# Designing an antibody against Elongin-B

One aspartate stands out at this site on Elongin-B: it closes a run of three acidic residues on a loop and sits right beside an arginine. Our binder is an antibody Fv. Its structures and the effects of every change are computed, with nothing measured in a laboratory.

Target sequence: MDVFLMIRRKKLTIFTDAKDTTTVLELKKIIEGILKIPPQDQQLFNKDNTIMEDDRMLQDYGLTSATAKAQSPATVGLAVRESVDTFEHLELTPYSAPPDLPDVMKSQEANGQEQSS

Starting design: VH: EVQLQESGPSLVKPSQTLSLTCSVTGDSIKRRAWSWIRKFPGNKLEYMGYIFTDGILGYHPSLKSRISITRDTSKNQYYLQLNSVTTEDTATYYCASRSGRVWGAGTTVTVSS VL: DIVLTQSPATLSVTPGDSVSLSCRASQSVDYMLHWYQQKSHESPRLLIKYADMLQSGIPSRFSGSGSGTDFTLSINSVETEDFGMYFCQQSYSSSYTFGGGTKLEIK

That aspartate is D55, following E53 and D54. Target residues carry no prefix, while H: and L: mark the antibody's heavy and light chains, each numbered sequentially. Every step is made on, and compared with, the best design so far.

## CDR-H1 and the loop around I51

Should we expect H:R31->N, H:R32->H and L:L54->P together to boost binding?

Prediction: No, expect a steep decline. H:R31 rests on F45 and T50 and hydrogen-bonds to the backbones of N49 and I51. H:R32 lies against I51, and the L:L54 backbone bonds to Q40. The variant has no reliable pose, and we cannot single out a cause.

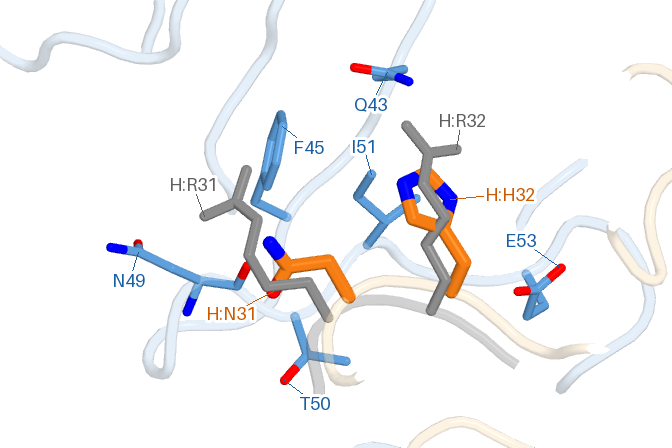
H:R31->N and H:R32->H near F45, N49, T50 and I51, with old side chains gray, new ones orange and target residues blue. In every panel, a dashed line is a polar contact in that particular model; only those that persist from model to model count as bonds in the text.

Is H:R32->L likely to harm binding?

Prediction: Yes, severely. Leucine might seem a natural partner for the hydrophobic I51, yet the complex becomes uncertain. Perhaps arginine's reach or charge matters, with the acidic E53 nearby.

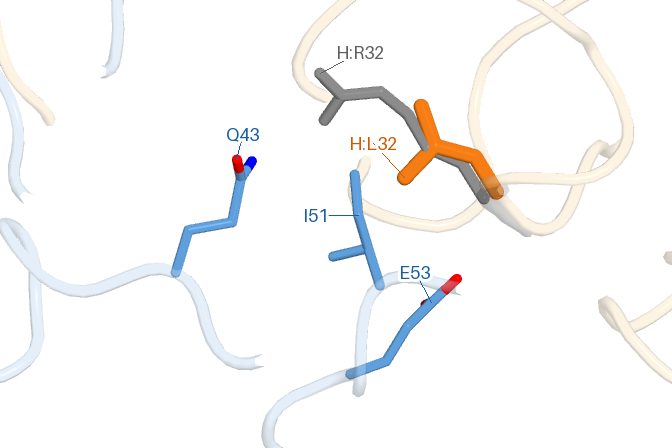
H:R32->L near Q43, I51 and E53.

What happens if we go with H:R31->S and L:Y50->G?

Prediction: Binding gets much weaker. Serine is far shorter than the arginine lying on F45 and T50, and glycine removes the ring covering L25 and D54. Either loss could explain why no convincing pose remains.

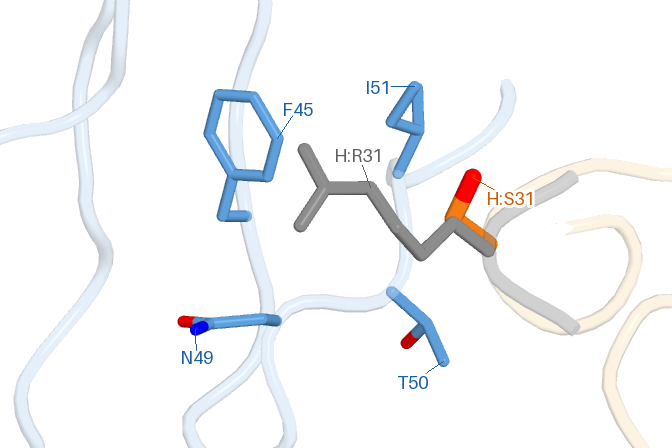
H:R31->S, overlaid on the earlier pose, near F45, N49, T50 and I51.

Should we expect a boost from H:R32->Y?

Prediction: No, expect a decline, though not a collapse. Tyrosine still lies against I51, but neighboring H:R31 loses touch with T50. As with leucine, covering I51 is apparently only part of the job.

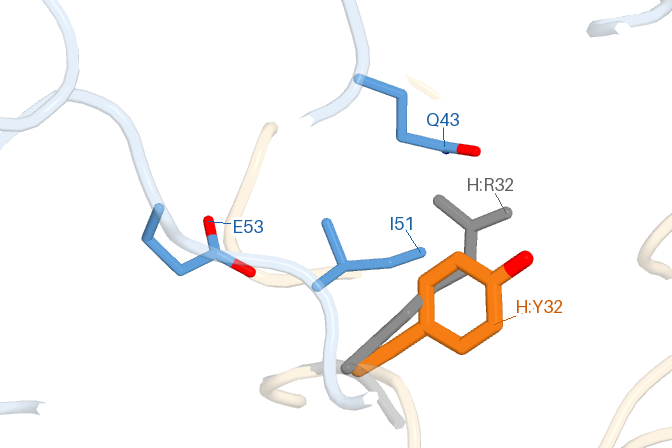
H:R32->Y near Q43, I51 and E53.

Is combining H:R31->T with H:R32->Y likely to be harmful?

Prediction: Yes, very. Tyrosine alone retained a pose, but with threonine beside it the placement is unreliable. That points to a separate role for H:R31 along N49 to I51.

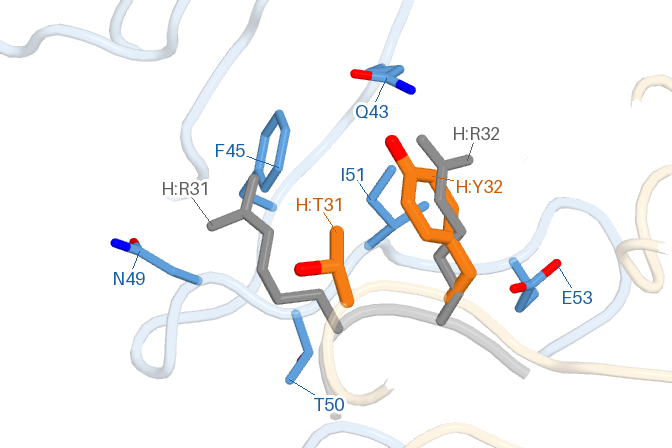
H:R31->T and H:R32->Y near F45, N49, T50 and I51.

What happens with H:R31->G alone?

Prediction: Binding weakens sharply, with no dependable pose. Glycine could still form the backbone bond to I51, so the arginine side chain probably helps hold this loop against the target.

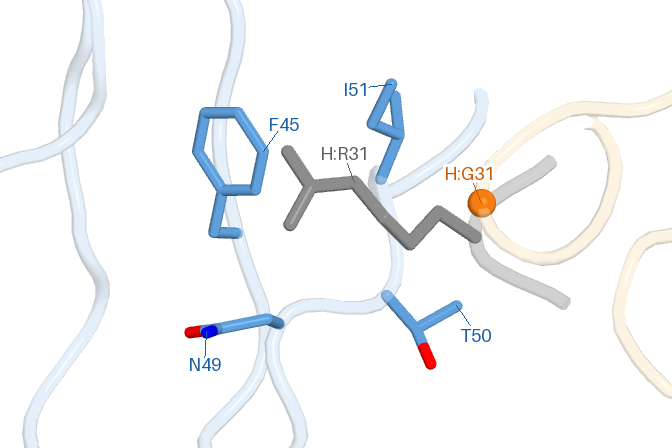
H:R31->G near F45, N49, T50 and I51.

## CDR-H1 and the patch at D41 and R81

Should we expect H:D27->T with L:S56->G to help?

Prediction: No, expect a large decline. H:D27 only grazes I51, whereas L:S56 hydrogen-bonds to D41 and R81. Losing the serine hydroxyl may be why the pose becomes doubtful, but a disturbance of CDR-H1 is also possible.

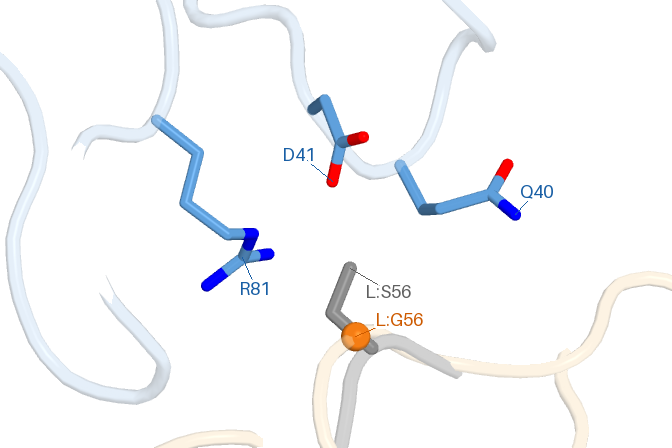
L:S56->G near Q40, D41 and R81.

Are H:R31->G, H:R32->M and L:S56->E likely to do harm?

Prediction: Yes, a great deal. The two arginines along I51 disappear, and a negative charge arrives by R81 and D41, which could attract one and repel the other. No trustworthy pose emerges, as with H:R31->G alone.

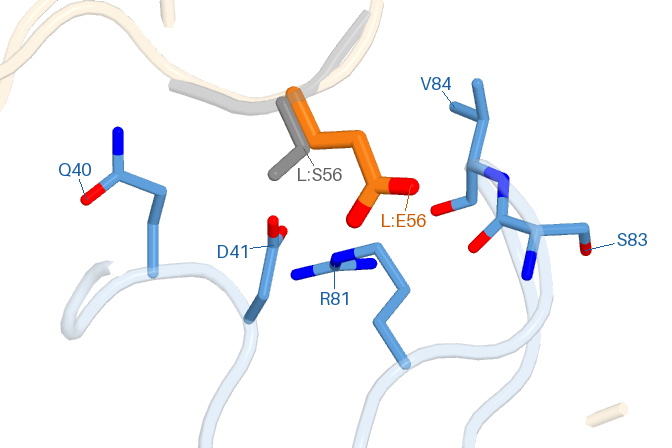
L:S56->E, overlaid on the earlier pose, near Q40, D41 and R81.

## Around E53, D54 and D55

What happens if we choose H:R98->E?

Prediction: Binding gets far weaker. This CDR-H3 arginine forms salt bridges with E53 and D55. Glutamate would face both with their own charge, which plausibly explains why the complex is no longer well defined.

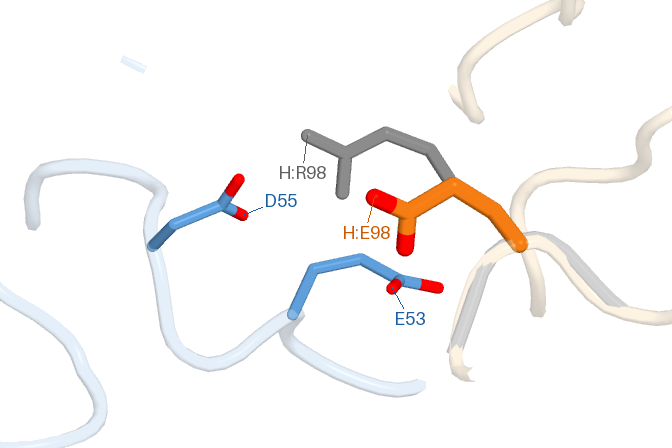
H:R98->E, overlaid on the earlier pose, near E53 and D55.

Should we expect H:A33->G to boost binding?

Prediction: Yes, a boost is likely. The backbone hydrogen bond to E53 survives, and H:D54 gains a salt bridge with R56. Removing the methyl group may let the heavy chain settle differently. We carry this change forward.

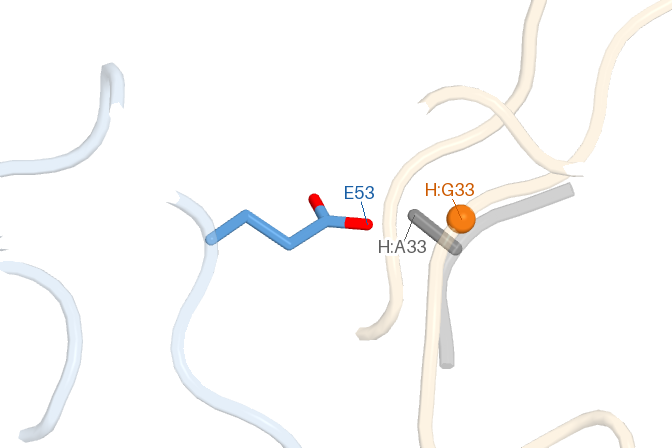
H:A33->G beside E53.

Is H:R98->K with L:L54->D likely to be harmful?

Prediction: Yes, strongly, and the pose is in doubt. Lysine keeps the charge but lacks the broad guanidinium group that suits bridging E53 and D55. Aspartate meanwhile adds a negative charge where the backbone bonds to Q40, not far from D41. Either could be responsible.

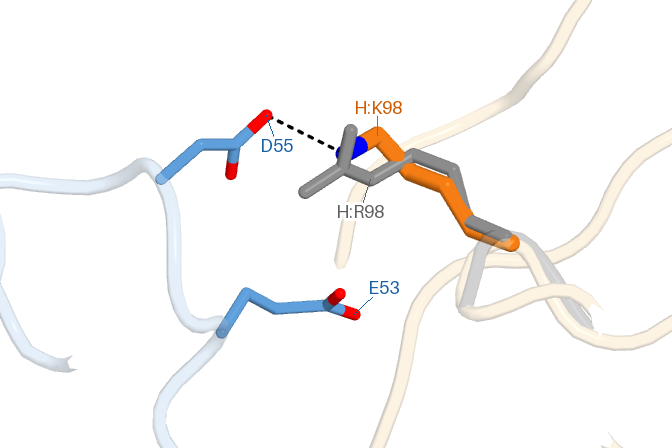
H:R98->K near E53 and D55.

What happens with H:F52->Y and L:M53->I?

Prediction: Binding improves. In CDR-H2, phenylalanine leaned only on R56; tyrosine also meets E53 and D55, and hydrogen-bonds to D55. In CDR-L2, isoleucine trades methionine's contacts with L25 and P39 for Q40. A polar ring should suit the acidic loop, but we cannot divide the credit. Both changes are kept.

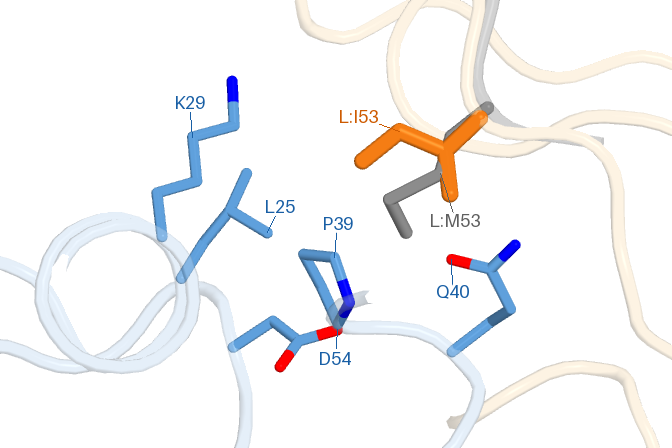
L:M53->I near L25, P39, Q40 and D54.

Should we expect a boost from H:G33->A, H:T53->S and L:Y50->H?

Prediction: Yes, a gain is likely. The restored alanine adds packing to its backbone bond with E53, and serine stays against T50. Histidine keeps tyrosine's contacts with L25 and D54 and adds a hydrogen bond to D55.

L:S91 also bonds to D55 now, while H:Y52 and L:Y96 stop doing so, and L:S56 loses its bond to R81. The rearranged network may fit better, though no change is tested separately. All three go forward, so glycine at H:33 is evidently dispensable in this setting.

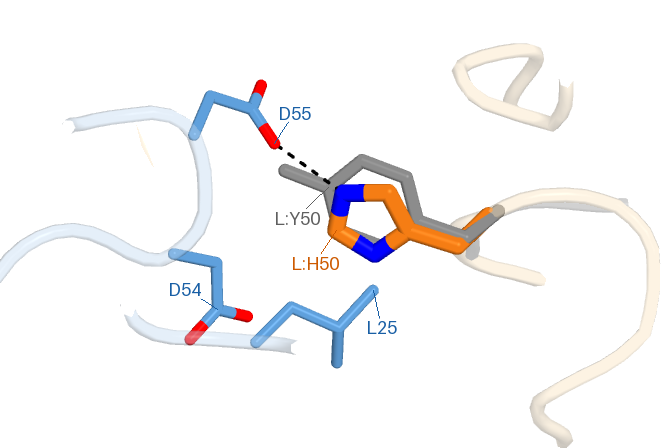
L:Y50->H near L25, D54 and D55.

Are H:R98->G and L:S91->H likely to hurt?

Prediction: Yes, badly. Glycine gives up the salt bridges to E53 and D55, and histidine merely brushes D55 where serine made a hydrogen bond. A new salt bridge from L:K49 to D54 apparently cannot compensate.

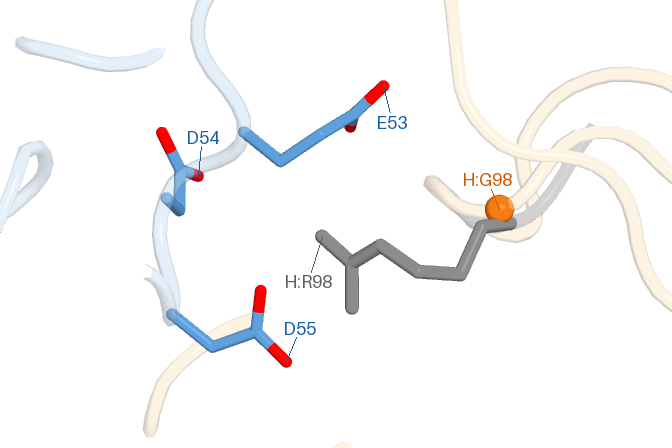
H:R98->G near E53, D54 and D55.

What happens if we combine H:R31->V, H:Y52->A and L:H50->D?

Prediction: Binding falls steeply, with no credible pose. Valine's side chain cannot hydrogen-bond near N49, alanine removes the ring lying on E53 and R56, and aspartate brings negative charge to D54 and D55. Any of these could contribute.

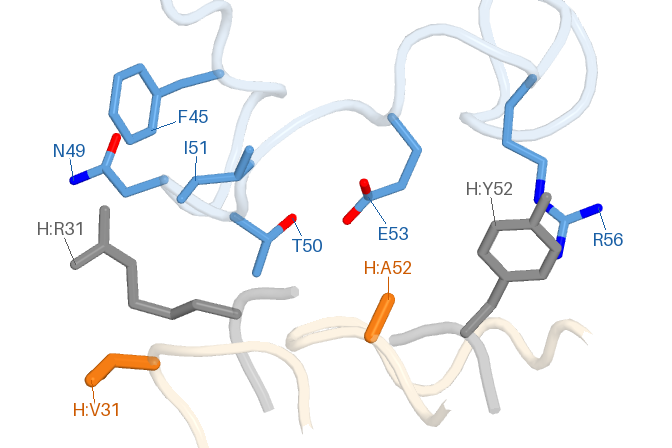
H:R31->V and H:Y52->A near N49, I51, E53 and R56.

## The edges near L25 and R81

Should we expect L:Y31->H to boost binding?

Prediction: No, expect about the same. This CDR-L1 tyrosine rests on the helix residue L25, while the smaller histidine makes no lasting contact. That touch seems to add little, and the best design so far stays as it is.

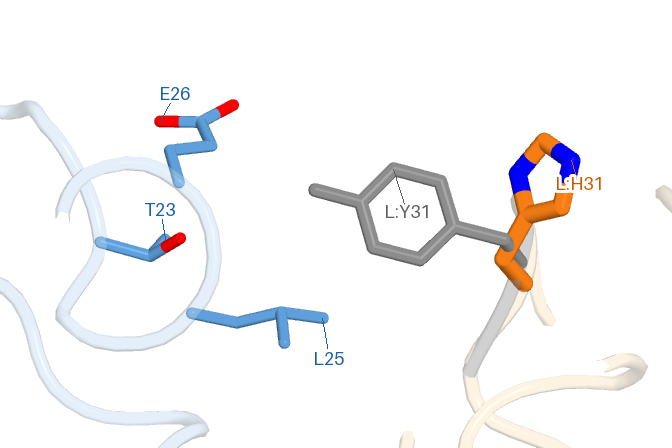
L:Y31->H near T23, L25 and E26.

Are H:R31->L, H:S53->V and L:S56->Y likely to be harmful?

Prediction: Yes, markedly, and the placement becomes uncertain. Leucine replaces the arginine bonded to N49, valine removes a hydroxyl beside T50, and a bulky ring replaces the serine against R81. Losing H:R31 may be enough, but the three effects cannot be separated.

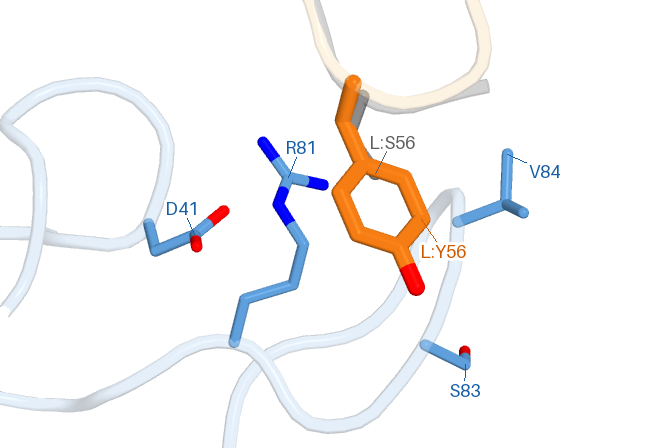
L:S56->Y near D41, R81, S83 and V84.

What happens with L:S56->R?

Prediction: Binding is roughly unchanged. Arginine keeps the contact with R81, reaches Q40 and forms a salt bridge with D41, but also brings like charge close to R81. Attraction and repulsion may cancel, and serine stays.

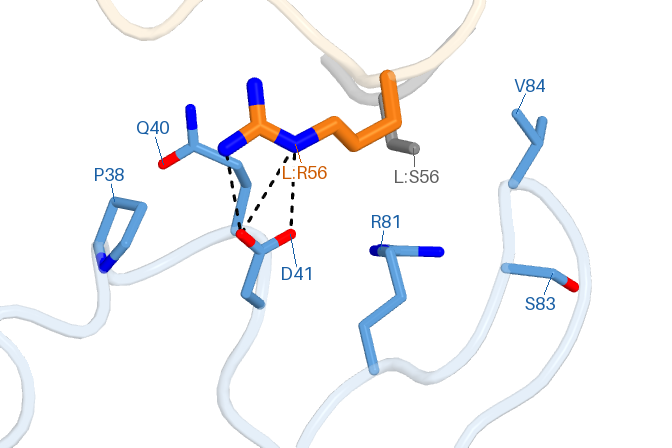
L:S56->R near Q40, D41 and R81.

## What this target wants

The best design overall carries H:F52->Y, H:T53->S, L:Y50->H and L:M53->I, with H:33 back at alanine. Its interface is modelled with confidence, and its predicted binding is far better than that of the starting design.

Final design: VH: EVQLQESGPSLVKPSQTLSLTCSVTGDSIKRRAWSWIRKFPGNKLEYMGYIYSDGILGYHPSLKSRISITRDTSKNQYYLQLNSVTTEDTATYYCASRSGRVWGAGTTVTVSS VL: DIVLTQSPATLSVTPGDSVSLSCRASQSVDYMLHWYQQKSHESPRLLIKHADILQSGIPSRFSGSGSGTDFTLSINSVETEDFGMYFCQQSYSSSYTFGGGTKLEIK

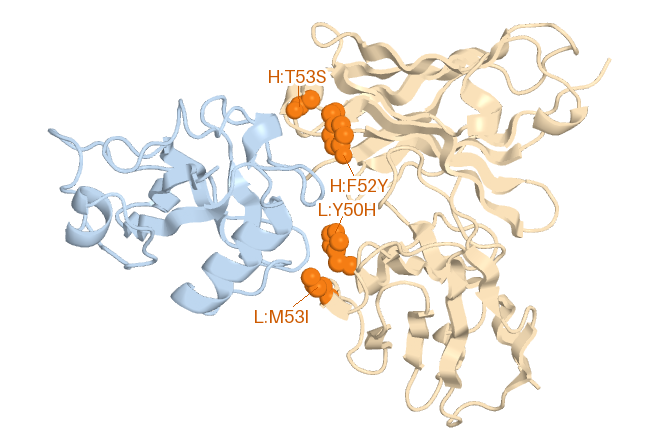
The final complex, with the target pale blue, the binder pale orange and side chains that differ from the start as orange spheres.

The predictions favor arginine at H:98, bridging E53 and D55, and arginines at H:31 and H:32 along N49 to I51. Around the acidic loop they favor a small residue at H:33, polar rings at H:Y52 and L:H50, a small hydroxyl at L:S91 and an acidic H:D54 opposite R56. H:S53 against T50, L:I53 against P39 and Q40, and the L:L54 backbone bond to Q40 complete the picture. Support for these surrounding positions comes mostly from contacts and combined changes.

The edges appear more forgiving: L:31 accepts tyrosine or histidine, and L:56 serine or arginine. Above all, the predictions argue against replacing the three arginines at H:31, H:32 and H:98, or pointing negative charge at E53 and D55.